# Side-chain replacements in a minibinder against an Adhaeribacter anti-sigma factor antagonist

A protein surface that mixes leucines with glycine, serine and glutamine poses a problem of both shape and chemistry. A partner must shield nonpolar carbon from water without crowding the backbone or leaving polar groups buried and unpaired. Here that surface was a largely helical site on an anti-sigma factor antagonist from Adhaeribacter, and the partner was a 68-residue minibinder. All structures and effects on binding were computed from modelled interfaces, and none was measured.

Target sequence: MKIETEKLENISIVKLYGELDASNAVKVDQTLSLLISEKPSQIWIDGTQINYISSAGLGVFLSHLQTLAEEKIELLFFGLNTKIKHVFAILGLDTLIPIVHSREEAETYIAIQPNADLQEEPRKEA

Starting binder: SRRRFDREERILEAMARFFRLFLREFGENPEIGERLKEMFEEFDKLRNDGNFDAIGPDFKKFLRFVLN

The predicted pose of the binder on its target:
Amino acid sequence: MKIETEKLENISIVKLYGELDASNAVKVDQTLSLLISEKPSQIWIDGTQINYISSAGLGVFLSHLQTLAEEKIELLFFGLNTKIKHVFAILGLDTLIPIVHSREEAETYIAIQPNADLQEEPRKEA
Amino acid sequence: SRRRFDREERILEAMARFFRLFLREFGENPEIGERLKEMFEEFDKLRNDGNFDAIGPDFKKFLRFVLN
């Protein structure tokens, strides 16, 4: 399993490859803790190359939810396959963590910050 | 507000579900099963007491135990 990080302005992006299980969950946890200490506005998890997430892997993300909320850091996932999205839903994590289809959609989600330009049109039907 | 209480309750429920899934997988393990049950009881007590400040750190202790 491989972890790559990237920075885009105030966004930290973490790309995970392969299977996230107990043998590598500590490394993912340490990566998240470091990024949280840098106080980004958002952390994006690129899941396009994740094939499997174990119970321990899910626990890593769950263990940070309270801290992320306290520090006002938005966490989101993109690119998760259908099987993994289903596991998130079983635990109710999809109501706690935004899951979008792609990096492009994540960029649209972030654009909500200067969101006046991107959200102006949905209201005209009144 | 009800929305804030409901959201925090969903986080705790997700943690509880995670614990139960892990206990189902490893609760019968003679080396760690009893310790896991003790840690769940501790978590459940903190949840029942409404001690949100302690729940996160307690869950992290559990996670470190199962990862090592």

In the starting model, binder helix 1 ran past target L96, L62 and L91 toward S55 and A56. Binder helix 3 lay against target G59, V60, L62, S63 and Q66, with its end near A22, A25 and V26. Each trial made replacements in the template, the best design up to that point, and was compared with it.

## Trial 1: R10S + I11F

R10S + I11F was predicted to diminish binding, and the template was kept. In binder helix 1, R10 had grazed target T95 and L96, while I11 rested against L96. Serine shortened one side chain and phenylalanine enlarged its neighbor, so lost reach and added bulk were both possible causes. The variant could not be placed reliably on the target, leaving its contacts unknown.

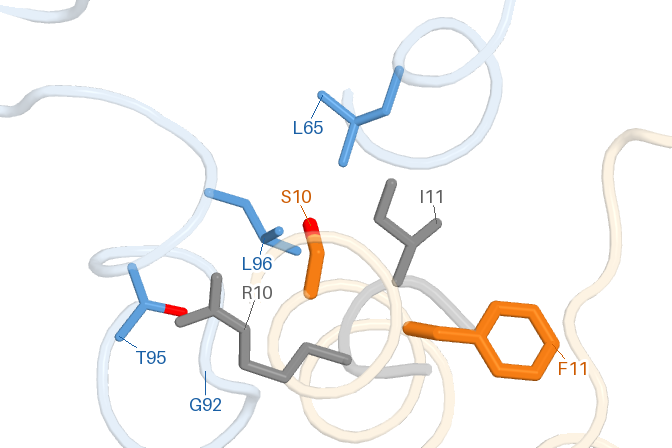
R10S + I11F is laid onto the template's pose near target L65, G92, T95 and L96, with old side chains gray, new ones orange and target residues blue. Throughout, dashed lines are the polar contacts of just the one model drawn; the text follows the consensus of the predictions, so the two can differ.

## Trial 2: I11F + R17L + F52Q

Predicted binding also fell with I11F + R17L + F52Q, which was set aside. Besides the contact of binder I11 with target L96, the replacements affected R17 of helix 1, which lay against target L91, and F52 of helix 3, which brushed target Q66. No dependable pose emerged. The recurrence of I11F suggested that a rigid ring fitted poorly there, although its companions could have contributed.

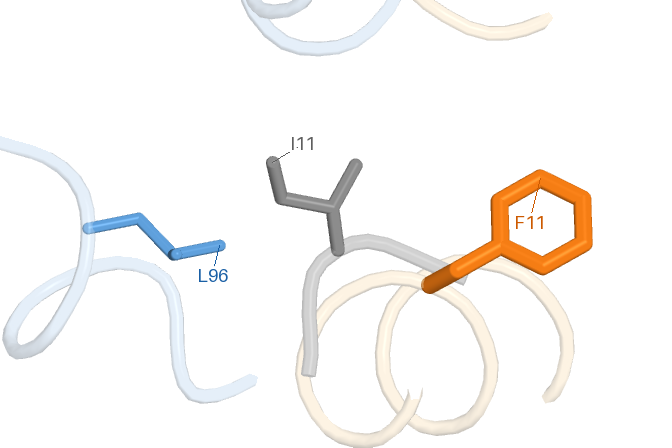
I11F is superimposed on the template's pose beside target L96.

## Trial 3: I11Y + F59Q

The pair I11Y + F59Q was predicted to diminish binding and was dropped. Another ring took the place of binder I11, while F59 in helix 3, which had covered target L62 and S63, became a polar amide. Glutamine would be expected to shield a leucine less well than phenylalanine, but the variant's position was too uncertain to confirm this.

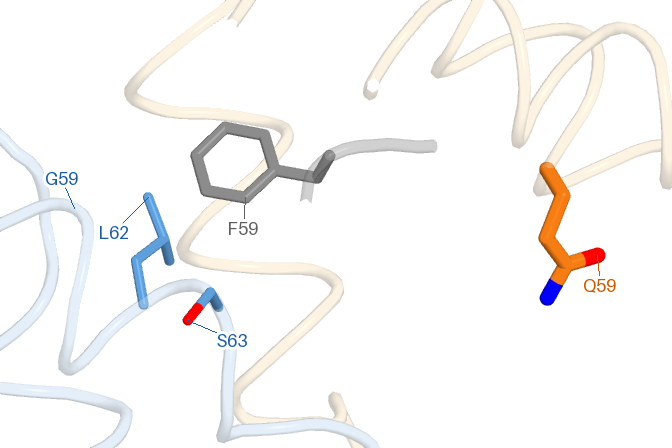
F59Q is laid onto the template's pose near target G59, L62 and S63.

## Trial 4: F18L + F62I

F18L + F62I was predicted to boost binding and became the template. In binder helix 1, F18 had touched target S55, A56, G59 and L62. The smaller L18 kept S55 and L62 and reached L58. Nearby, binder L21 and F22 gained contact with target S55, and binder E25 formed a hydrogen bond to it. Removing the ring may have let this stretch of helix settle closer. Binder position 62, in helix 3, had no persistent target contact before or after, though an effect through the fold remained possible.

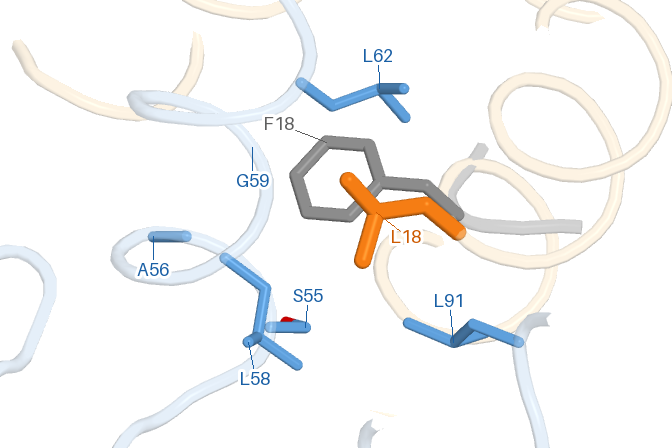
F18L is shown among target S55, A56, L58, G59, L62 and L91.

## Trial 5: R7N + M15V

A large loss of predicted binding followed R7N + M15V, so neither replacement was retained. In binder helix 1, R7 had lain along target L96 and donated a hydrogen bond to its backbone, and M15 had reached target L62. Both replacements shortened long, flexible side chains and plausibly put these partners out of reach. The model offered no reliable arrangement for the variant.

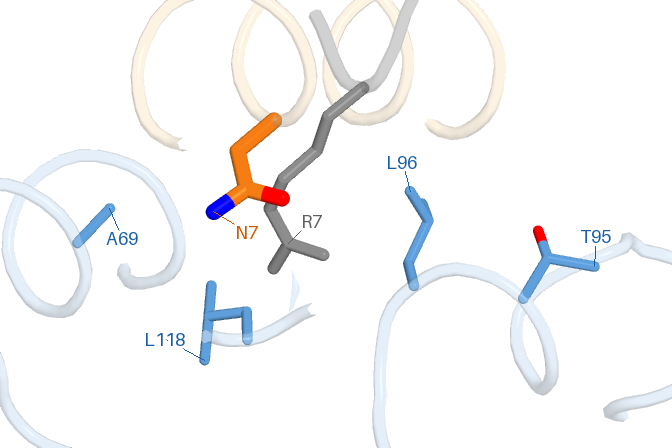
R7N is shown with target A69, T95, L96 and L118.

## Trial 6: R10K + L21I

With R10K + L21I, predicted binding rose, and both replacements entered the template. Both sat in binder helix 1. K10 preserved the positive charge of arginine and its contact with target L96, which the methylene groups of either residue can supply. I21 touched target S55 and L91 more lightly than leucine had, while binder L18 gained contact with L91. A small repacking may have helped, but the contacts did not clearly explain the gain.

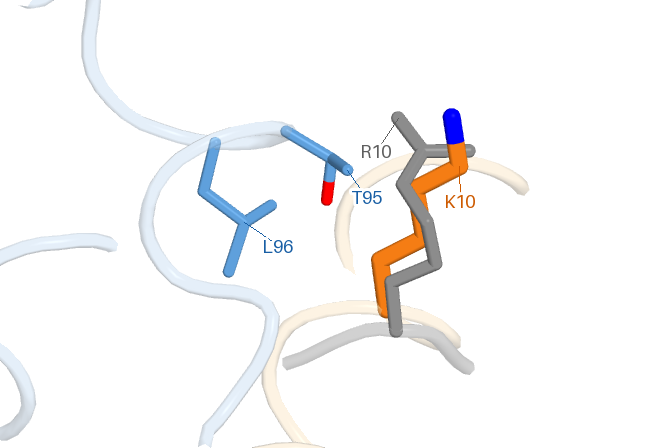
R10K is shown beside target T95 and L96.

## Trial 7: E8Q + R17V + L63A

E8Q + R17V + L63A was predicted to diminish binding sharply and was rejected. Binder E8, in helix 1, had made no lasting target contact. R17, however, had leaned on target L91, and L63 in helix 3 had covered target G59 and V60. Glycine has no side chain, so a partner must supply the bulk to meet it, and alanine probably supplied too little. Shortening binder R17 could also have mattered, and no trustworthy pose was available to separate the two.

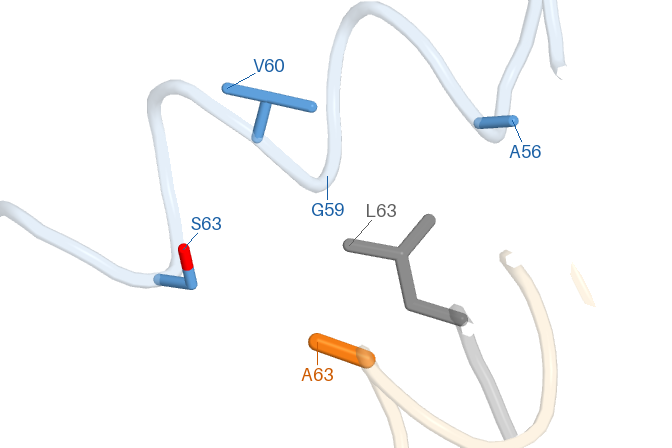
L63A is shown opposite target A56, G59, V60 and S63.

## Trial 8: A14I + F22Y + F59M

Modelled binding dropped steeply with A14I + F22Y + F59M, and the template stood. In binder helix 1, I14 extended alanine's contact with target L62 to L91, G92, L93 and L96. Y22 stayed against target S55 and A56 and added a hydrogen bond to the S55 backbone. In helix 3, however, M59 lost the hold that phenylalanine had on target L62 and S63, and binder L18 separated from target L91. These losses may have outweighed the gains, a reminder that new contacts need not improve the interface as a whole.

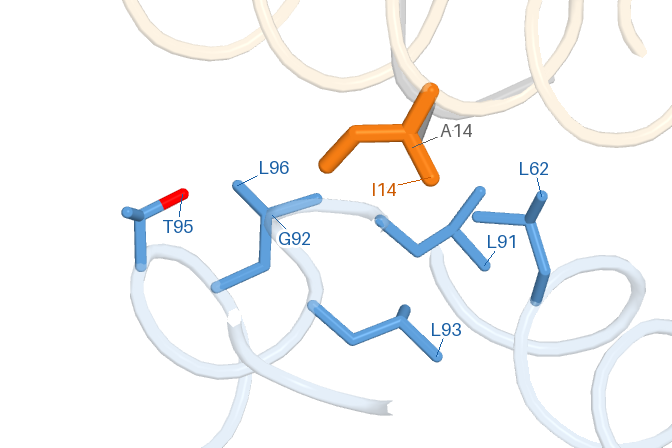
A14I is shown among target L62, L91, G92, L93, T95 and L96.

## Trial 9: R4Y + K10F + F59A

R4Y + K10F + F59A was predicted to diminish binding greatly and went no further. In binder helix 1, R4 had only skimmed target E70, and K10 had rested on L96. Both lost their positive charge. In helix 3, alanine removed the F59 ring from target L62 and S63, probably leaving a gap. The model could not settle on a placement, so the cause remained an inference.

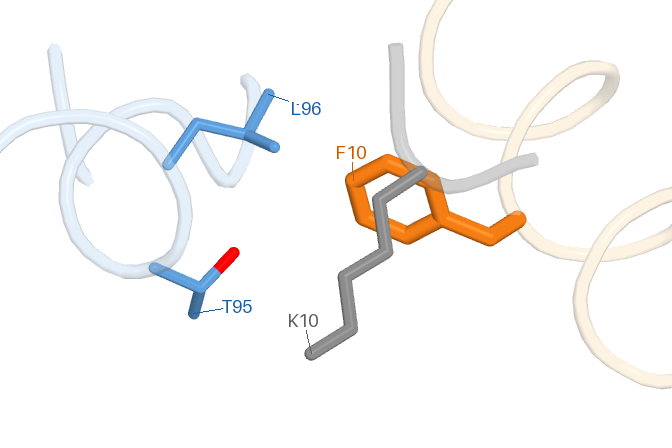
K10F is overlaid on the template's pose beside target T95 and L96.

## Trial 10: I11Y + G56R + V66E

The combination I11Y + G56R + V66E brought a large predicted loss of binding and was discarded. Binder I11 now lay against target L65 as well as L96, where a tyrosine may have been too bulky. In helix 3, G56 and V66 had lightly touched target Q66 and A56, respectively. Charged residues at these margins could have been costly to shield from water, but no reliable pose showed where they went.

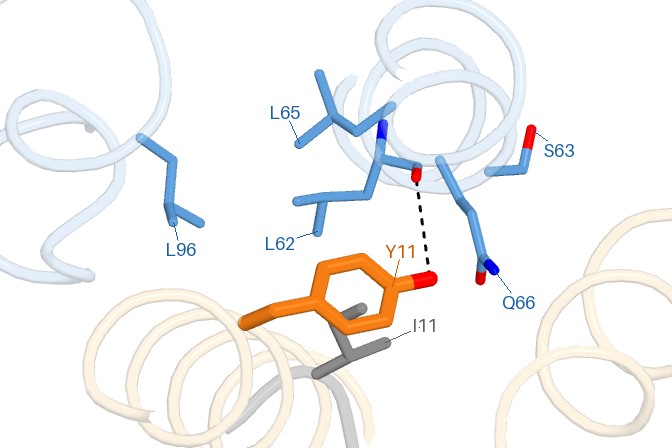
I11Y is shown near target L62, S63, L65, Q66 and L96.

## Trial 11: D6R + E8L

D6R + E8L left predicted binding essentially unchanged, and the template was not replaced. Neither acidic residue in binder helix 1 had held a steady target contact. R6 made none either, and L8 only brushed target Q66. Even a considerable change in charge thus seemed to matter little at these peripheral positions.

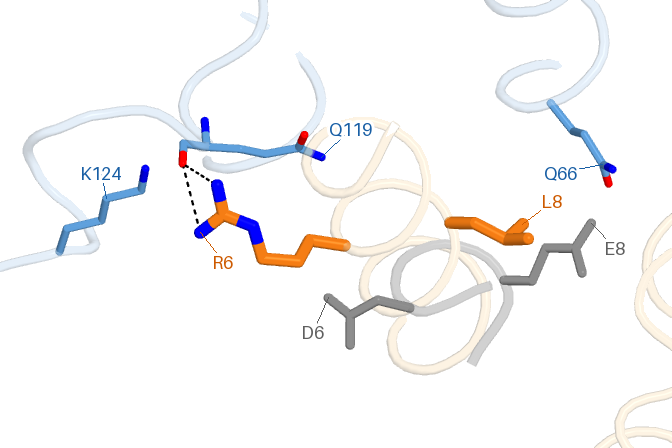
D6R + E8L is shown with target Q66, Q119 and K124.

## Trial 12: F22L + E25H + F59L

Binding was predicted to diminish markedly with F22L + E25H + F59L, which was not carried forward. In binder helix 1, F22 had covered target S55 and A56, and E25 had hydrogen-bonded to S55. In helix 3, F59 had covered target L62 and S63. Leucine kept the nonpolar character of the rings but not their broad faces, and histidine lacked the carboxylate. Any of these differences might explain why the variant had no convincing pose.

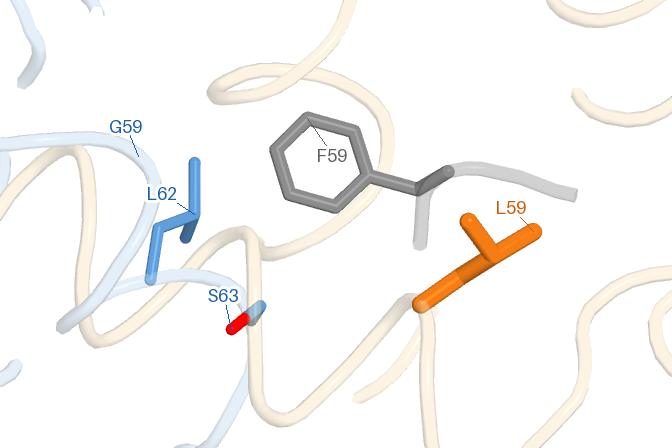
F59L is laid onto the template's pose near target G59, L62 and S63.

## Trial 13: L12A + A14V + G56N

L12A + A14V + G56N was predicted to boost binding and gave a new template. Binder position 12, in helix 1, stayed clear of the target. V14 added target L91, G92, L93 and L96 to alanine's contact with L62, and N56 in helix 3 rested against target Q66, which glycine had scarcely reached. Binder F59 gained target G59, and binder K60 hydrogen-bonded to the backbone of target S63, although binder L18 lost target L91.

Valine reached the same residues as isoleucine had in trial 8, this time with binder F59 intact. Filling that nonpolar space probably helped, but the differing companions prevented a direct comparison.

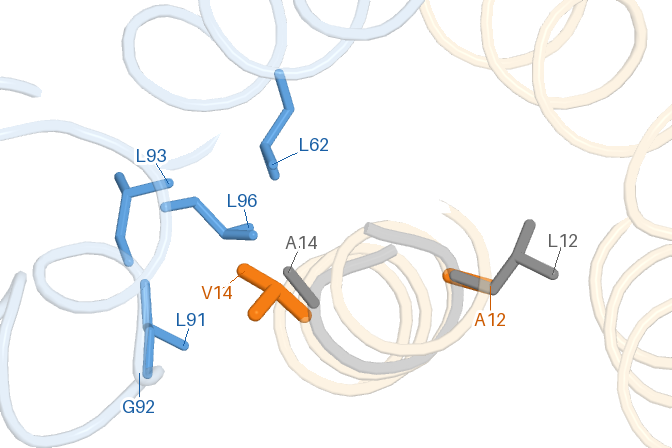
A14V and L12A are shown with target L62, L91, G92, L93 and L96.

## Trial 14: D6R + I11L + P57R

Predicted binding improved with D6R + I11L + P57R, and all three were adopted. In binder helix 1, L11 retained target L65 and L96 and also reached L62, perhaps because leucine branches farther from the backbone than isoleucine. Positions 6 and 57 made no steady target contact before or after, though removing proline may have affected helix 3. The gain came despite the loss of the hydrogen bond from binder K60 and the approach of binder D53 to the similarly charged target E70.

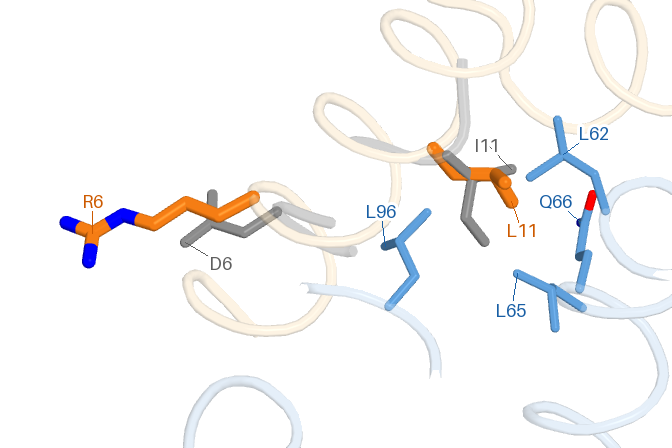
I11L and D6R are shown with target L62, L65, Q66 and L96.

## Trial 15: M15E + F22L + L63R

M15E + F22L + L63R was predicted to diminish binding severely, leaving the template in place. Binder M15 in helix 1 had touched target L62, and L63 in helix 3 had covered target G59 and V60. Both replacements put charges against nonpolar surfaces, where shedding water would be expensive. F22L also removed the ring from target S55 and A56. The variant could not be positioned with any certainty.

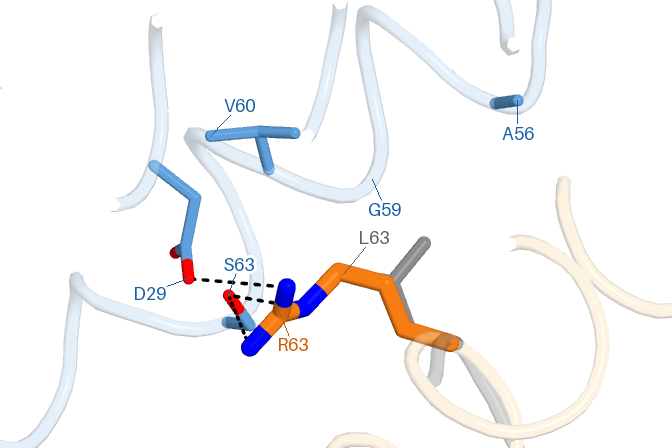
L63R is shown near target D29, A56, G59, V60 and S63.

## Trial 16: L11K + L18D

L11K + L18D caused a large fall in predicted binding and was rejected. In binder helix 1, L11 had met target L62, L65 and L96, and L18 had met S55, L58 and L62. Neither patch offered an opposite charge for lysine or aspartate, a likely reason that no credible pose was found.

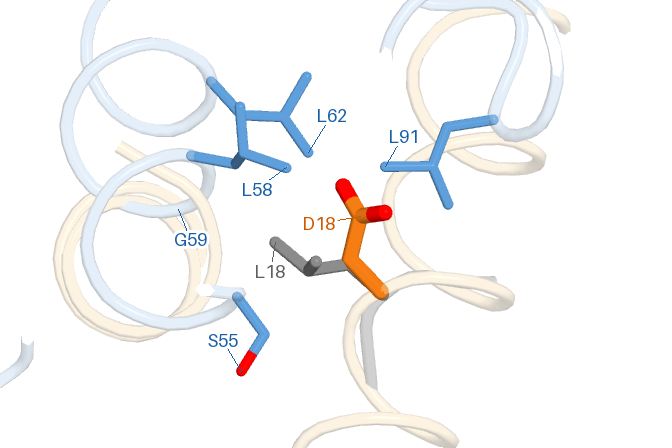
L18D is superimposed on the template's pose among target S55, L58, G59, L62 and L91.

## The resulting design

The best design was the template from trial 14, carrying D6R + R10K + I11L + L12A + A14V + F18L + L21I + G56N + P57R + F62I. It was predicted to bind far better than the starting design, and its interface was modelled with confidence.

Final binder: SRRRFRREEKLAEVMARLFRIFLREFGENPEIGERLKEMFEEFDKLRNDGNFDAINRDFKKILRFVLN

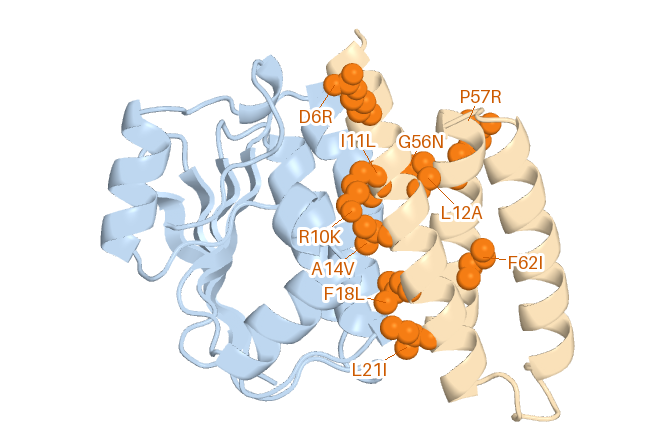
The whole final complex is shown with the target pale blue, the binder pale orange and the side chains that differ from the start as orange spheres.

## What the predictions favored at this site

The predictions favored a nonpolar core around target L62 and its neighboring leucines. Binder helix 1 supplied it through medium-sized aliphatic residues at 11, 14, 18 and 21, together with M15. Phenylalanine was favored at binder 22, over target S55 and A56, and at binder 59, over target G59, L62 and S63. In helix 3, binder L63 covered target G59 and V60, and binder L67 met target A22, A25 and V26.

At the rim, the favored side chains were polar and able to reach a partner. Binder R7 and R17 hydrogen-bonded to the backbones of target L96 and L91, respectively, and binder K10 lay along target T95 and L96. Binder E25 bonded to target S55, and binder D53 and N56 to target Q66.

Because every trial combined replacements, no single one was proven responsible for an outcome. Taken together, the predictions argued against rings at binder 11, charges at 11, 15, 18 or 63, shortening R7, R17 or L63, and giving up the phenylalanine at 22 or 59.